# Editing a nanobody against a stress-response A/B barrel domain protein

The target is the stress-response A/B barrel domain-containing protein from leotiomyceta, a large group of fungi, and the binder is a nanobody. Residues are numbered sequentially along each chain as shown.

Target sequence: MPVYHVVLFKLKPDVTAQQVDNWREMVLAMHGQVPGLLKISFGEPLPITASRAQGFNIGIVAILDKADTIPIYATHSAHQPVMKMRQELCTDSLAYDMEFES

Starting nanobody: QVQLQESGGGLVQAGGSLRLSCAASRSLSSGYVMNWYRQPPGMQRELVATITDGGSTYYADSVKGRFTISRDRARNTVYLQMNSLKPEDTGVYYCNAASYNFITDEPSYYWGQGTQVTVSS

Folding the sequences together gives this model.
């Protein structure tokens, strides 16, 4: 059963658009390197619902082939620089992993 | 603290087989992913095979159908059965235990010292 790996982030106030773009490129580059990572997306809240985002202004949604892939994804060498960039750029994160039928 | 010890490397002719072992100094039952990496001469270390705590396995495309990762939990040992070996499989093979603390967002890694595999034509 595949998994949505959903993580939302709050950026620090002084983060530039170029820092976000660099981070986005690192996140998207994990696709093709991490076994069982089927798709990954990086984006901002749509304006129509942004008032409901509770201050989270970056989202990452990954599709993993199964729950057992979560520890593979989290410990993969391609993930570590992504997490380091997150620590530099963000004040908070919220993670929500859920199985889904495909 | 966990120590990993690889064994089973050596010189083998192309088409031959080897079985690598990785013994852990204590049980790693919960939360660890066990990996085999290899470093070919003059190249960067690359992931070869993975086994999760749940028993799921993954392989690099270059070794699929030829290599099998397995685990003996009672002996705290992970194996890599390598069949139909090619000269391109030559390198130092490393065992790796990886976990991730989802509360602190921190990885933990333990590495073995490596075992040399040399495949001659």
């Amino acid at each position: 059963m595949p998994v949505y790996h959903v993580v939302l982030f709050k950026l620090k106030p002084d983060v530039t658009a170029q820092q976000v773009d660099n981070w986005r490129e690192m996140v998207l580059a994990m696709h093709g390197q991490v076994p069982g990572l089927l798709k990954i997306s990086f984006g901002e809240p749509l304006p129509i619902t942004a008032s409901r985002a509770q201050g989270f202004n970056i989202g990452i949604v990954a599709i993993l082939d199964k729950a057992d892939t979560i520890p593979i994804y989290a410990t993969h060498s391609a993930h570590q620089p992504v997490m380091k960039m997150r620590q530099e750029l963000c004040t908070d994160s919220l993670a929500y992993d859920m199985e889904f039928e495909s | 603290q966990v120590q990993l010890q690889e064994s089973g490397g050596g010189l083998v002719q192309a088409g031959g087989s080897l079985r690598l072992s990785c013994a852990a100094s204590r049980s790693l039952s919960s939360g660890y992913v066990m990996n085999w990496y290899r470093q070919p001469p003059g190249m960067q270390r690359e992931l070869v095979a993975t086994i999760t705590d749940g028993g799921s396995t993954y392989y690099a495309d270059s070794v699929k159908g030829r290599f099998t990762i397995s685990r003996d939990r009672a002996r705290n040992t992970v194996y890599l059965q390598m069949n139909s070996l090619k000269p391109e499989d030559t390198g130092v093979y490393y065992c790796n235990a990886a976990s991730y603390n989802f509360i602190t967002d921190e990885p933990s890694y333990y590495w073995g010292q490596g075992t040399q595999v040399t495949v001659s034509s």

Structures and outcomes alike are computed, not measured: each effect comes from setting a mutant's modelled interface against that of the design it was made from.

## Thr52Ser and Ser99Tyr

Thr52, in CDR2, hydrogen-bonded to the target's Asp68 and also lay against Asp68 and Ile72. Ser99, in CDR3, made only marginal contact with the target's Thr75.

The double mutant outperformed the starting design in silico, and both edits were carried forward. Ser52 kept the hydrogen bond to Asp68 and the contact with Ile72, while Tyr99 touched Thr75 as lightly as serine had. Serine retains threonine's hydroxyl in a smaller side chain, which may suit this spot, but the contacts don't show which edit mattered.

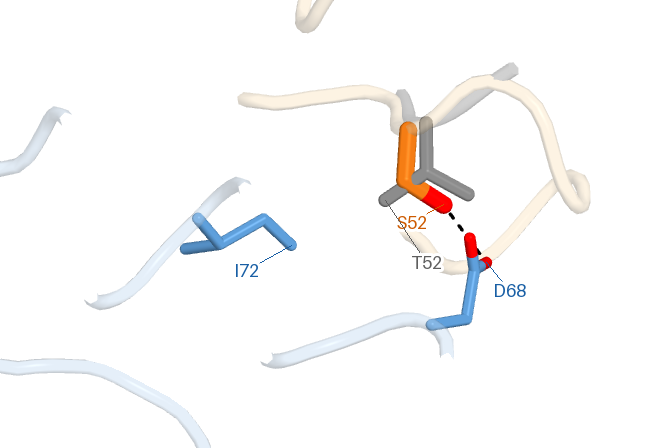
Close-up of Thr52Ser, with the old side chain in gray, the new one in orange, and the target's Asp68 and Ile72 in blue. Only one of the repeated predictions is pictured each time, with dashes for its possible hydrogen bonds; the text goes by what most predictions agree on, which may be fewer bonds.

## Gly54Ala and Tyr100Phe

Gly54, in CDR2, gave a backbone hydrogen bond to the target's Asp68. Tyr100, in CDR3, rested against the target's Ala74 and Met83.

Predicted binding was unchanged, and the working design stayed as it was. Ala54 now touched Asp68 without the backbone hydrogen bond, and Phe100 covered the same two residues as tyrosine. The tyrosine hydroxyl had made no hydrogen bond to the target in the model, which probably explains why phenylalanine could stand in for it.

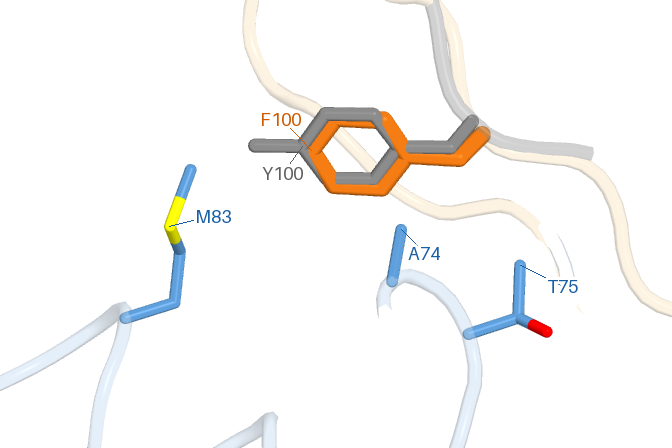
Close-up of Tyr100Phe beside the target's Ala74, Thr75 and Met83.

## Tyr58Asp and Asp105Trp

Tyr58, in CDR2, reached the target's Pro35, Gly36 and Ile72 and hydrogen-bonded to Asp65 and Thr69. Asp105, in CDR3, formed a salt bridge with the target's Arg86.

This pair was predicted to be deleterious, so neither edit was kept. Asp58 held on to Pro35 alone, and Trp105 settled against the target's Val7 and Ala95, with the salt bridge gone. A likely reason is that the mutant gave up a broad aromatic side chain at one position and a useful negative charge at the other.

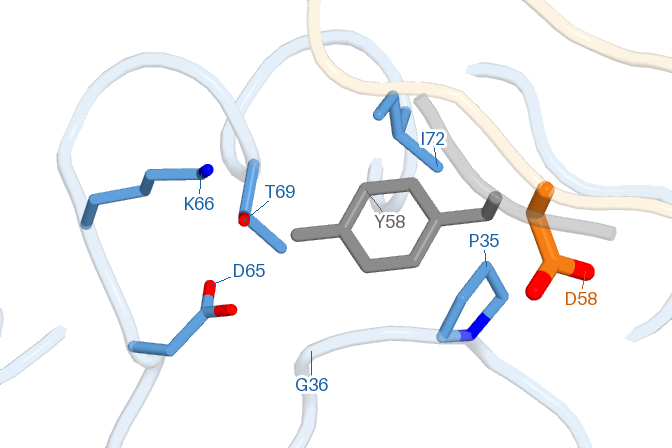
Close-up of Tyr58Asp near the target's Pro35, Gly36, Asp65, Lys66, Thr69 and Ile72.

## Val33Lys and Ser56Glu

Val33, in CDR1, sat against the target's Pro71 and Ile72. Ser56, in CDR2, hydrogen-bonded to Lys66 and Asp68 through its side chain, and to Asp68 through its backbone as well.

Computed binding went down sharply, and the working design was left alone. The model could not place this mutant on the target with any certainty, so there are no new contacts to interpret. Lysine would bring a charge to a nonpolar contact, and glutamate would bring a negative charge close to Asp68; either could plausibly hurt.

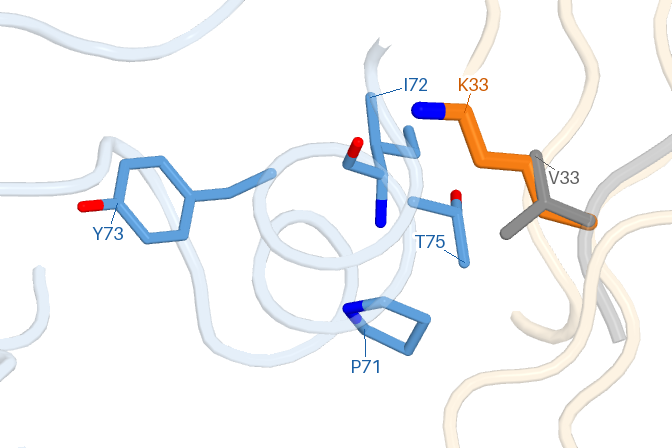
Close-up of Val33Lys, laid onto the earlier design's pose, with the target's Pro71, Ile72, Tyr73 and Thr75.

## Tyr100Ser and Asp105Asn

Tyr100 again lay on the target's Ala74 and Met83, and Asp105 was paired with Arg86 in a salt bridge.

The mutant underperformed the working design in silico by a wide margin and was dropped. Ser100 was left with only faint contact to Ala74 and Thr75, and Asn105 with little more than a brush against Met83. Phe102 picked up a contact with the target's Pro71, evidently not enough to compensate. Asparagine is close to aspartate in size but uncharged, so the lost salt bridge probably contributed, as did the lost aromatic ring.

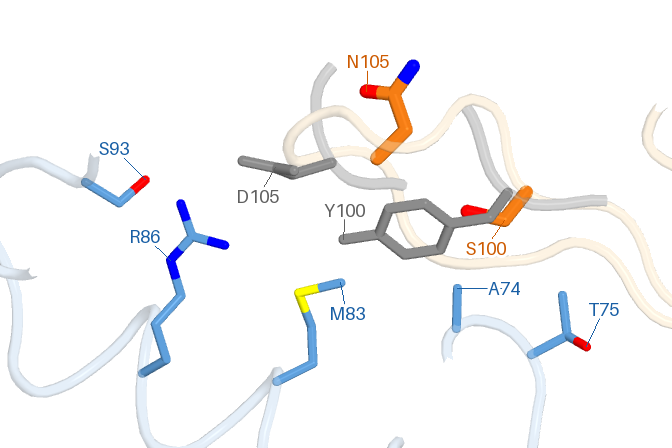
Close-up of Tyr100Ser and Asp105Asn near the target's Ala74, Thr75, Met83, Arg86 and Ser93.

## Ser52Thr and Asp105Trp

Ser52 hydrogen-bonded to the target's Asp68 and touched Ile72. Asp105 held its salt bridge with Arg86.

Predicted binding was reduced, and both edits were set aside. Thr52 kept the hydrogen bond and regained its contact with Asp68. Trp105 now lay against Arg86 and Ala95, but without a negative charge it could not form a salt bridge, which is the likelier source of the loss. Contacts from Tyr58 to Gly36 and from Tyr100 to Met83 also disappeared.

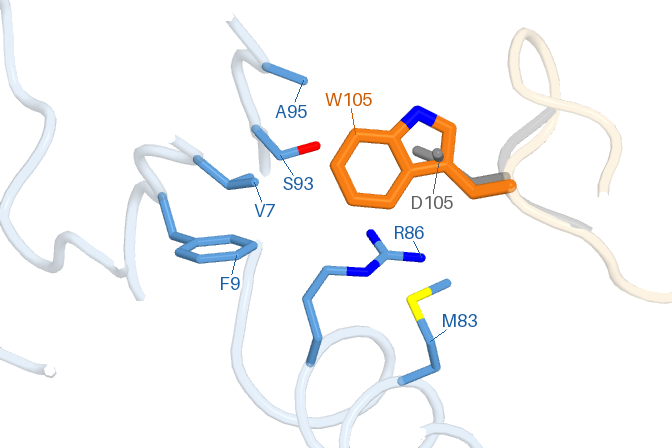
Close-up of Asp105Trp near the target's Val7, Phe9, Met83, Arg86, Ser93 and Ala95.

## Thr50Met and Ala98Thr

Thr50, in CDR2, touched the target's Ile72. Ala98, at the start of CDR3, sat against the target's Thr75.

This mutant fell far below the working design in silico and went no further. Oddly, the edited residues looked well placed: Met50 still met Ile72, and Thr98 added a hydrogen bond to Thr75. The damage showed at Tyr58, which lost its hydrogen bonds to Asp65 and Thr69 and its contact with Gly36. Both new side chains are larger than the old ones, so crowding may have shifted the loop, though the model doesn't say which edit was responsible.

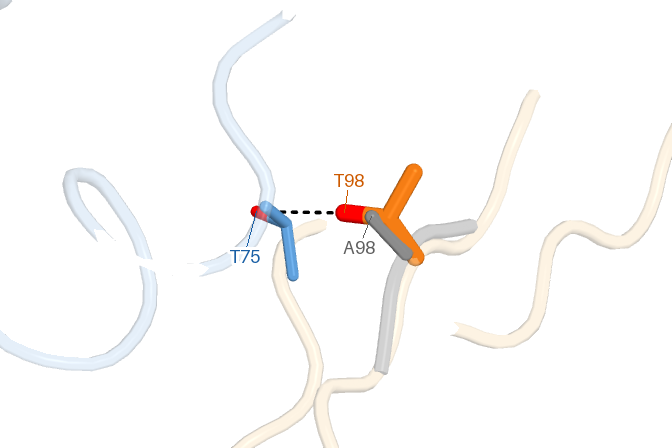
Close-up of Ala98Thr beside the target's Thr75.

## Thr57Ala and Tyr100Phe

Thr57, in CDR2, had no steady contact with the target. Tyr100 lay on Ala74 and Met83.

Together the edits were predicted to be beneficial, and both entered the working design. Ala57 still touched nothing on the target. Phe100 kept Ala74 but not Met83, while Ser52 gained a contact with Asp68. These changes don't explain the gain. Tyr100Phe had been neutral alongside Gly54Ala, so its effect appears to depend on its partner, or else Thr57Ala helped in a way the contacts don't reveal.

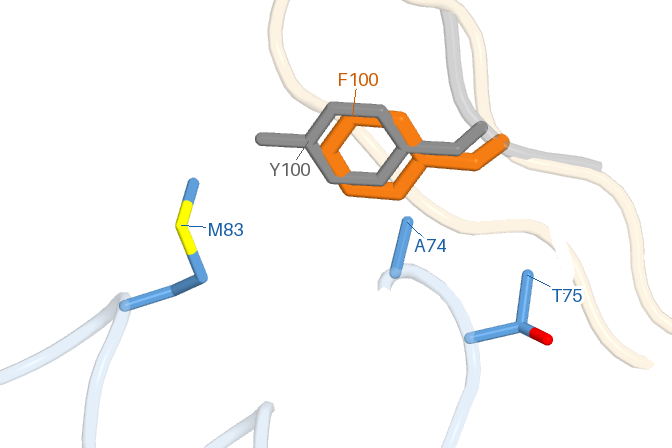
Close-up of Tyr100Phe with the target's Ala74, Thr75 and Met83.

## Ser56Lys and Asp105Ser

Ser56 hydrogen-bonded to the target's Lys66 and Asp68, with a further backbone hydrogen bond to Asp68. Asp105 touched Met83 and formed the salt bridge with Arg86.

Computed binding went down, and the working design was retained. Lys56 lay against Lys66, a residue of like charge, and its hydrogen bonds were gone. Ser105 had only slight contact with Met83 and no charge to offer Arg86. Both losses are plausible causes, and the mutant doesn't separate them.

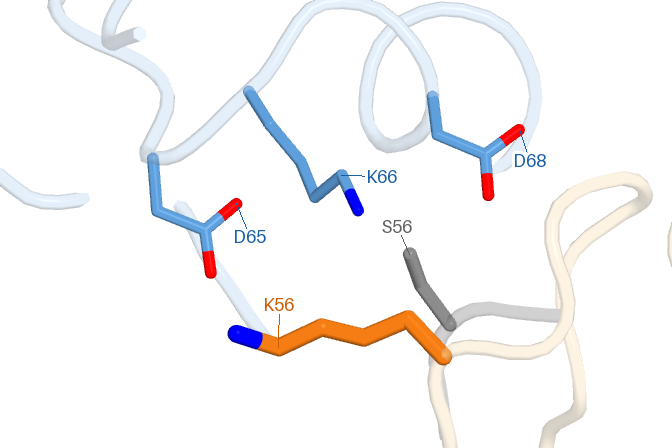
Close-up of Ser56Lys near the target's Asp65, Lys66 and Asp68.

## Gly55Glu and Asp105Glu

Gly55, in CDR2, came only marginally close to the target's Asp68. Asp105 again touched Met83 and bridged to Arg86.

The pair was predicted to be neutral, so the working design did not change. Glu55 made a backbone hydrogen bond to Asp68. Glu105 kept the salt bridge with Arg86 but lost the contact with Met83. Glutamate carries the same negative charge on a longer side chain, which probably explains why it was tolerated at 105.

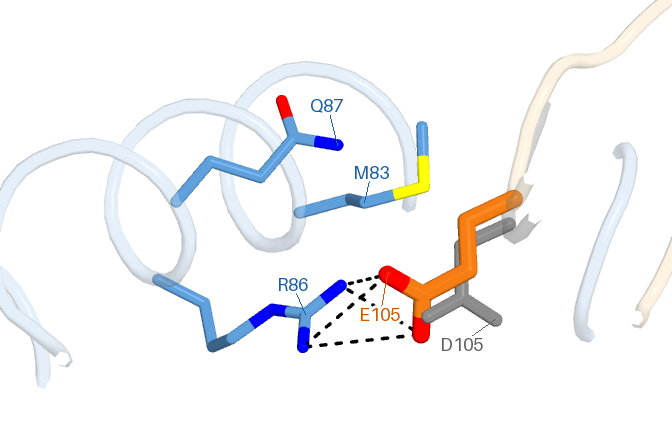
Close-up of Asp105Glu beside the target's Met83, Arg86 and Gln87.

## Tyr58Leu and Tyr109Lys

Tyr58 covered the target's Pro35, Gly36, Asp65, Thr69 and Ile72 and hydrogen-bonded to Asp65. Tyr109, late in CDR3, touched Thr75 and Gln80, hydrogen-bonding to the backbone of the first and to the second.

The mutant was predicted to be strongly deleterious, and neither edit was adopted. Leu58 kept Pro35 and Ile72 but could not hydrogen-bond to Asp65. Lys109 had only loose contact with Thr75 and Gln80. New contacts from Phe100 to His79 and from the backbone of Asp105 to Gln87 did not make up for this. Each edit removed an aromatic ring with a hydroxyl, a plausible shared reason.

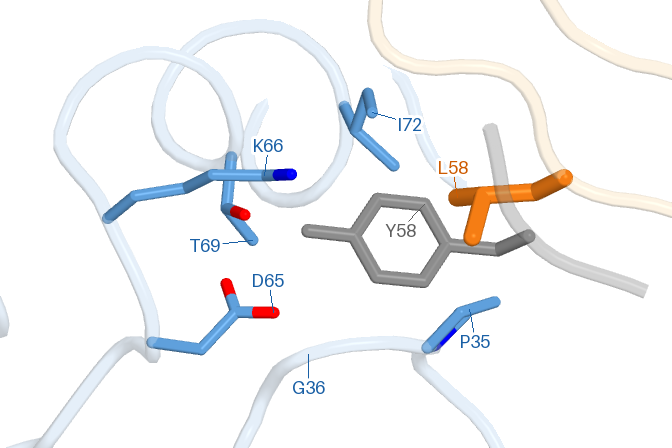
Close-up of Tyr58Leu near the target's Pro35, Gly36, Asp65, Lys66, Thr69 and Ile72.

## Tyr99Trp and Phe102Leu

Tyr99 skimmed the target's Thr75. Phe102, in CDR3, was set against the target's Ile70 and Ala74.

In silico, the mutant underperformed the working design, which carried on unaltered. Trp99 touched Thr75 no more firmly than tyrosine had, whereas Leu102 lost all steady contact with the target. Leucine is nonpolar too, but it is smaller and has no ring, so the lost aromatic surface is the likelier cause.

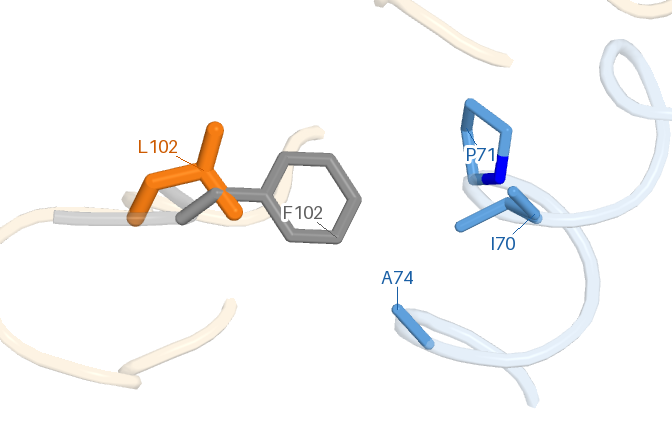
Close-up of Phe102Leu near the target's Ile70, Pro71 and Ala74.

## Thr50Lys and Phe100Leu

Thr50 made light contact with the target's Pro35 and Ile72, and Phe100 lay on Ala74.

Predicted binding was greatly reduced, and the edits were abandoned. The model gave no reliable placement for the mutant, so its contacts can't be read. Lysine would put a charge beside nonpolar residues, and leucine would again replace an aromatic ring; the two effects can't be told apart here.

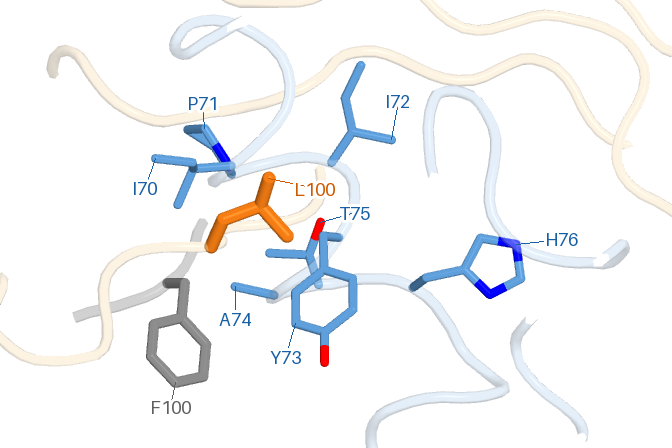
Close-up of Phe100Leu, laid onto the earlier design's pose, with the target's Ile70, Pro71, Ile72, Tyr73, Ala74, Thr75 and His76.

## Tyr58Gln and Pro107Thr

Tyr58 still spanned Pro35, Gly36, Asp65, Thr69 and Ile72, with its hydrogen bond to Asp65. Pro107, in CDR3, touched the target's Gln80.

Computed binding went down, and the working design stood. Thr107 actually gained, touching Thr75 as well as Gln80 and hydrogen-bonding to the latter. Gln58, however, kept only Pro35. Glutamine is polar but lacks the aromatic ring, which fits the loss of the wider contact.

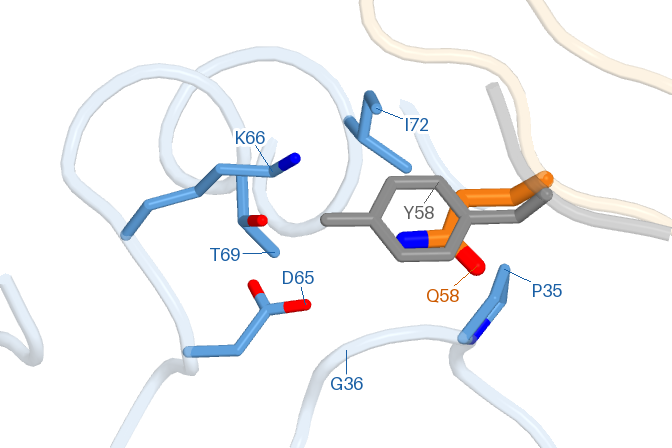
Close-up of Tyr58Gln near the target's Pro35, Gly36, Asp65, Lys66, Thr69 and Ile72.

## Ala98Leu and Asp105Tyr

Ala98 sat against the target's Thr75, and Asp105 combined its contact with Met83 and its salt bridge with Arg86.

The mutant did far worse than the working design in silico and was discarded. Its position on the target was too uncertain to yield contacts. Leucine is much bulkier than alanine, and tyrosine has no negative charge for Arg86, so either edit could have contributed.

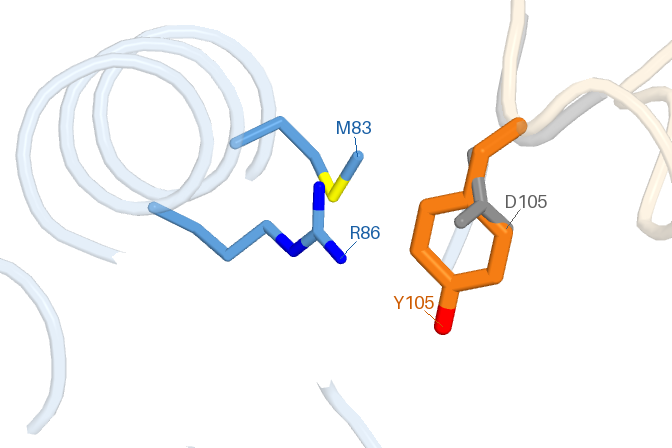
Close-up of Asp105Tyr beside the target's Met83 and Arg86.

## Ser56Thr and Phe102Tyr

Ser56 hydrogen-bonded to Lys66 and Asp68, with its backbone also bonded to Asp68. Phe102 lay on Ile70 and Ala74.

Predicted binding was improved, and both edits joined the working design. Thr56 kept its side-chain and backbone hydrogen bonds to Asp68 and touched both Asp68 and Lys66, though the hydrogen bond to Lys66 was gone. Tyr102 met the same two residues as phenylalanine. Threonine keeps the hydroxyl and adds a methyl group, which may account for the extra contact, but the gain can't be assigned to one edit.

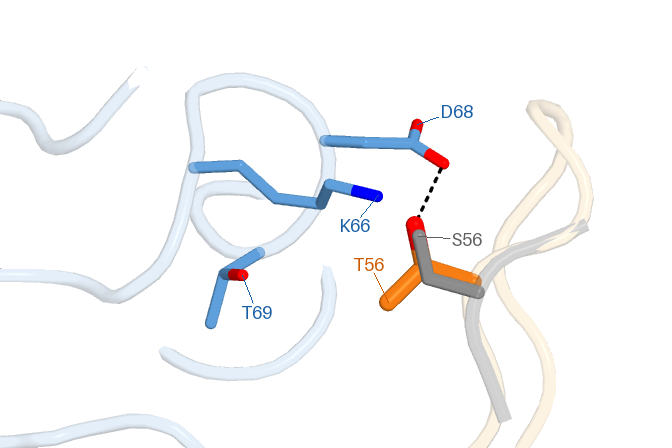
Close-up of Ser56Thr near the target's Lys66, Asp68 and Thr69.

## Ser52Thr and Tyr99Thr

Ser52 hydrogen-bonded to Asp68 and touched Ile72, while Tyr99 remained at the edge of Thr75.

The pair was predicted to be deleterious and was not carried forward. Thr52 kept the hydrogen bond and added contact with Asp68, and Thr99 touched Thr75 as faintly as before. Losses appeared nearby instead: Thr50 left Ile72, Gly54 lost its backbone hydrogen bond to Asp68, and Tyr58 lost contact with Thr69. Threonine's extra bulk at 52 may have disturbed its neighbors, but that is tentative.

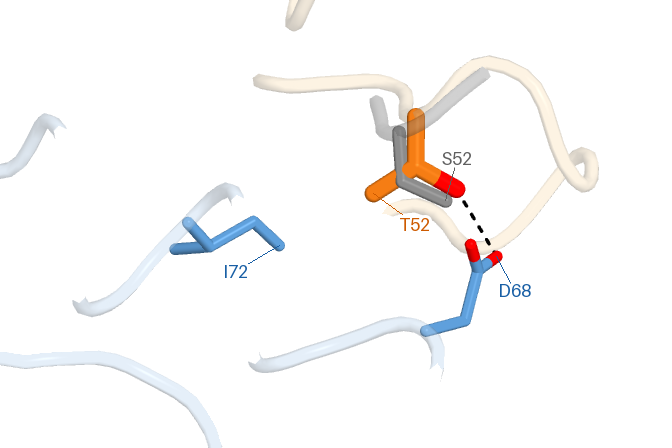
Close-up of Ser52Thr beside the target's Asp68 and Ile72.

## Tyr58Ile and Phe100Tyr

Tyr58 touched Pro35, Gly36, Thr69 and Ile72 and hydrogen-bonded to Asp65 and Thr69. Phe100 lay on Ala74.

Computed binding went down, and the working design was kept. Ile58 retained Pro35 and Ile72 but neither hydrogen bond, as expected for a side chain with no polar group. Tyr100 kept Ala74 and added His79, which did not offset the loss.

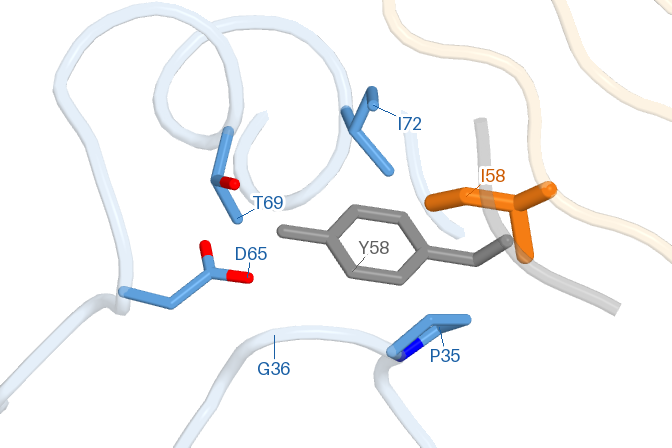
Close-up of Tyr58Ile near the target's Pro35, Gly36, Asp65, Thr69 and Ile72.

## The final design

The best design overall was the working design that took in Ser56Thr and Phe102Tyr. It differs from the starting nanobody by Thr52Ser, Thr56 in place of Ser56, Thr57Ala, Ser99Tyr, Tyr100Phe and Phe102Tyr, and it outperformed that start in silico by a large margin.

Final nanobody: QVQLQESGGGLVQAGGSLRLSCAASRSLSSGYVMNWYRQPPGMQRELVATISDGGTAYYADSVKGRFTISRDRARNTVYLQMNSLKPEDTGVYYCNAAYFNYITDEPSYYWGQGTQVTVSS

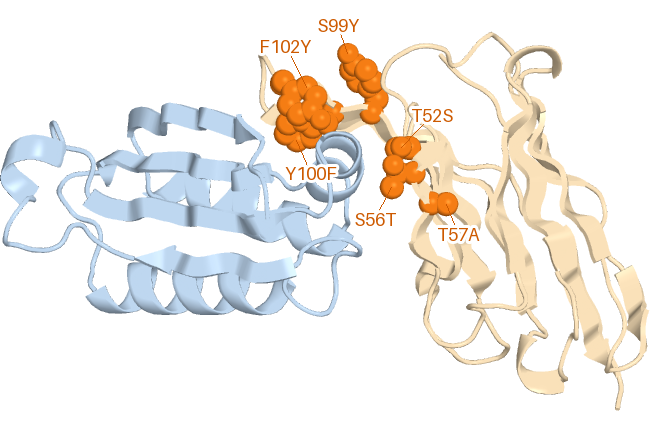
The whole final complex, with the target in pale blue, the nanobody in pale orange, and the side chains that differ from the start as orange spheres.

## What this target wants from a binder

The predictions favor a binder that meets the target with aromatic side chains, small polar groups and one well-placed negative charge. Because edits came in pairs, most of these lessons are probable rather than proven.

Position 58 favors tyrosine, which combines a ring over Pro35 and Ile72 with hydrogen bonds to Asp65 and Thr69. Aspartate, leucine, glutamine and isoleucine all came with predicted losses, each beside a different partner. Position 105 favors a negative charge facing Arg86: glutamate was tolerated, while tryptophan, asparagine, serine and tyrosine all appeared in weaker mutants.

Positions 100 and 102 favor aromatic residues against Ala74, with 102 also reaching Ile70. Phenylalanine and tyrosine both served at each, whereas serine or leucine at 100 and leucine at 102 coincided with losses. Tyr109, which hydrogen-bonds around Thr75 and Gln80, also looks worth keeping, though only lysine was tried there.

Near Lys66 and Asp68, position 56 favors a small hydroxyl side chain, with threonine in the best design; the charged residues glutamate and lysine both accompanied losses. Serine at 52 was favored over threonine, but always with another edit alongside. Positions 50 and 98 seem to want their small residues, since every larger replacement came with a large predicted drop. Val33 suits the nonpolar Pro71 and Ile72, and a charge there is best avoided, though that rests on a single paired mutant.

Finally, a new contact is not a gain in itself. Several mutants added hydrogen bonds or contacts and still weakened in the predictions, often as Tyr58 or Asp105 lost theirs. The predictions favor protecting those two positions first and adjusting the surroundings afterward.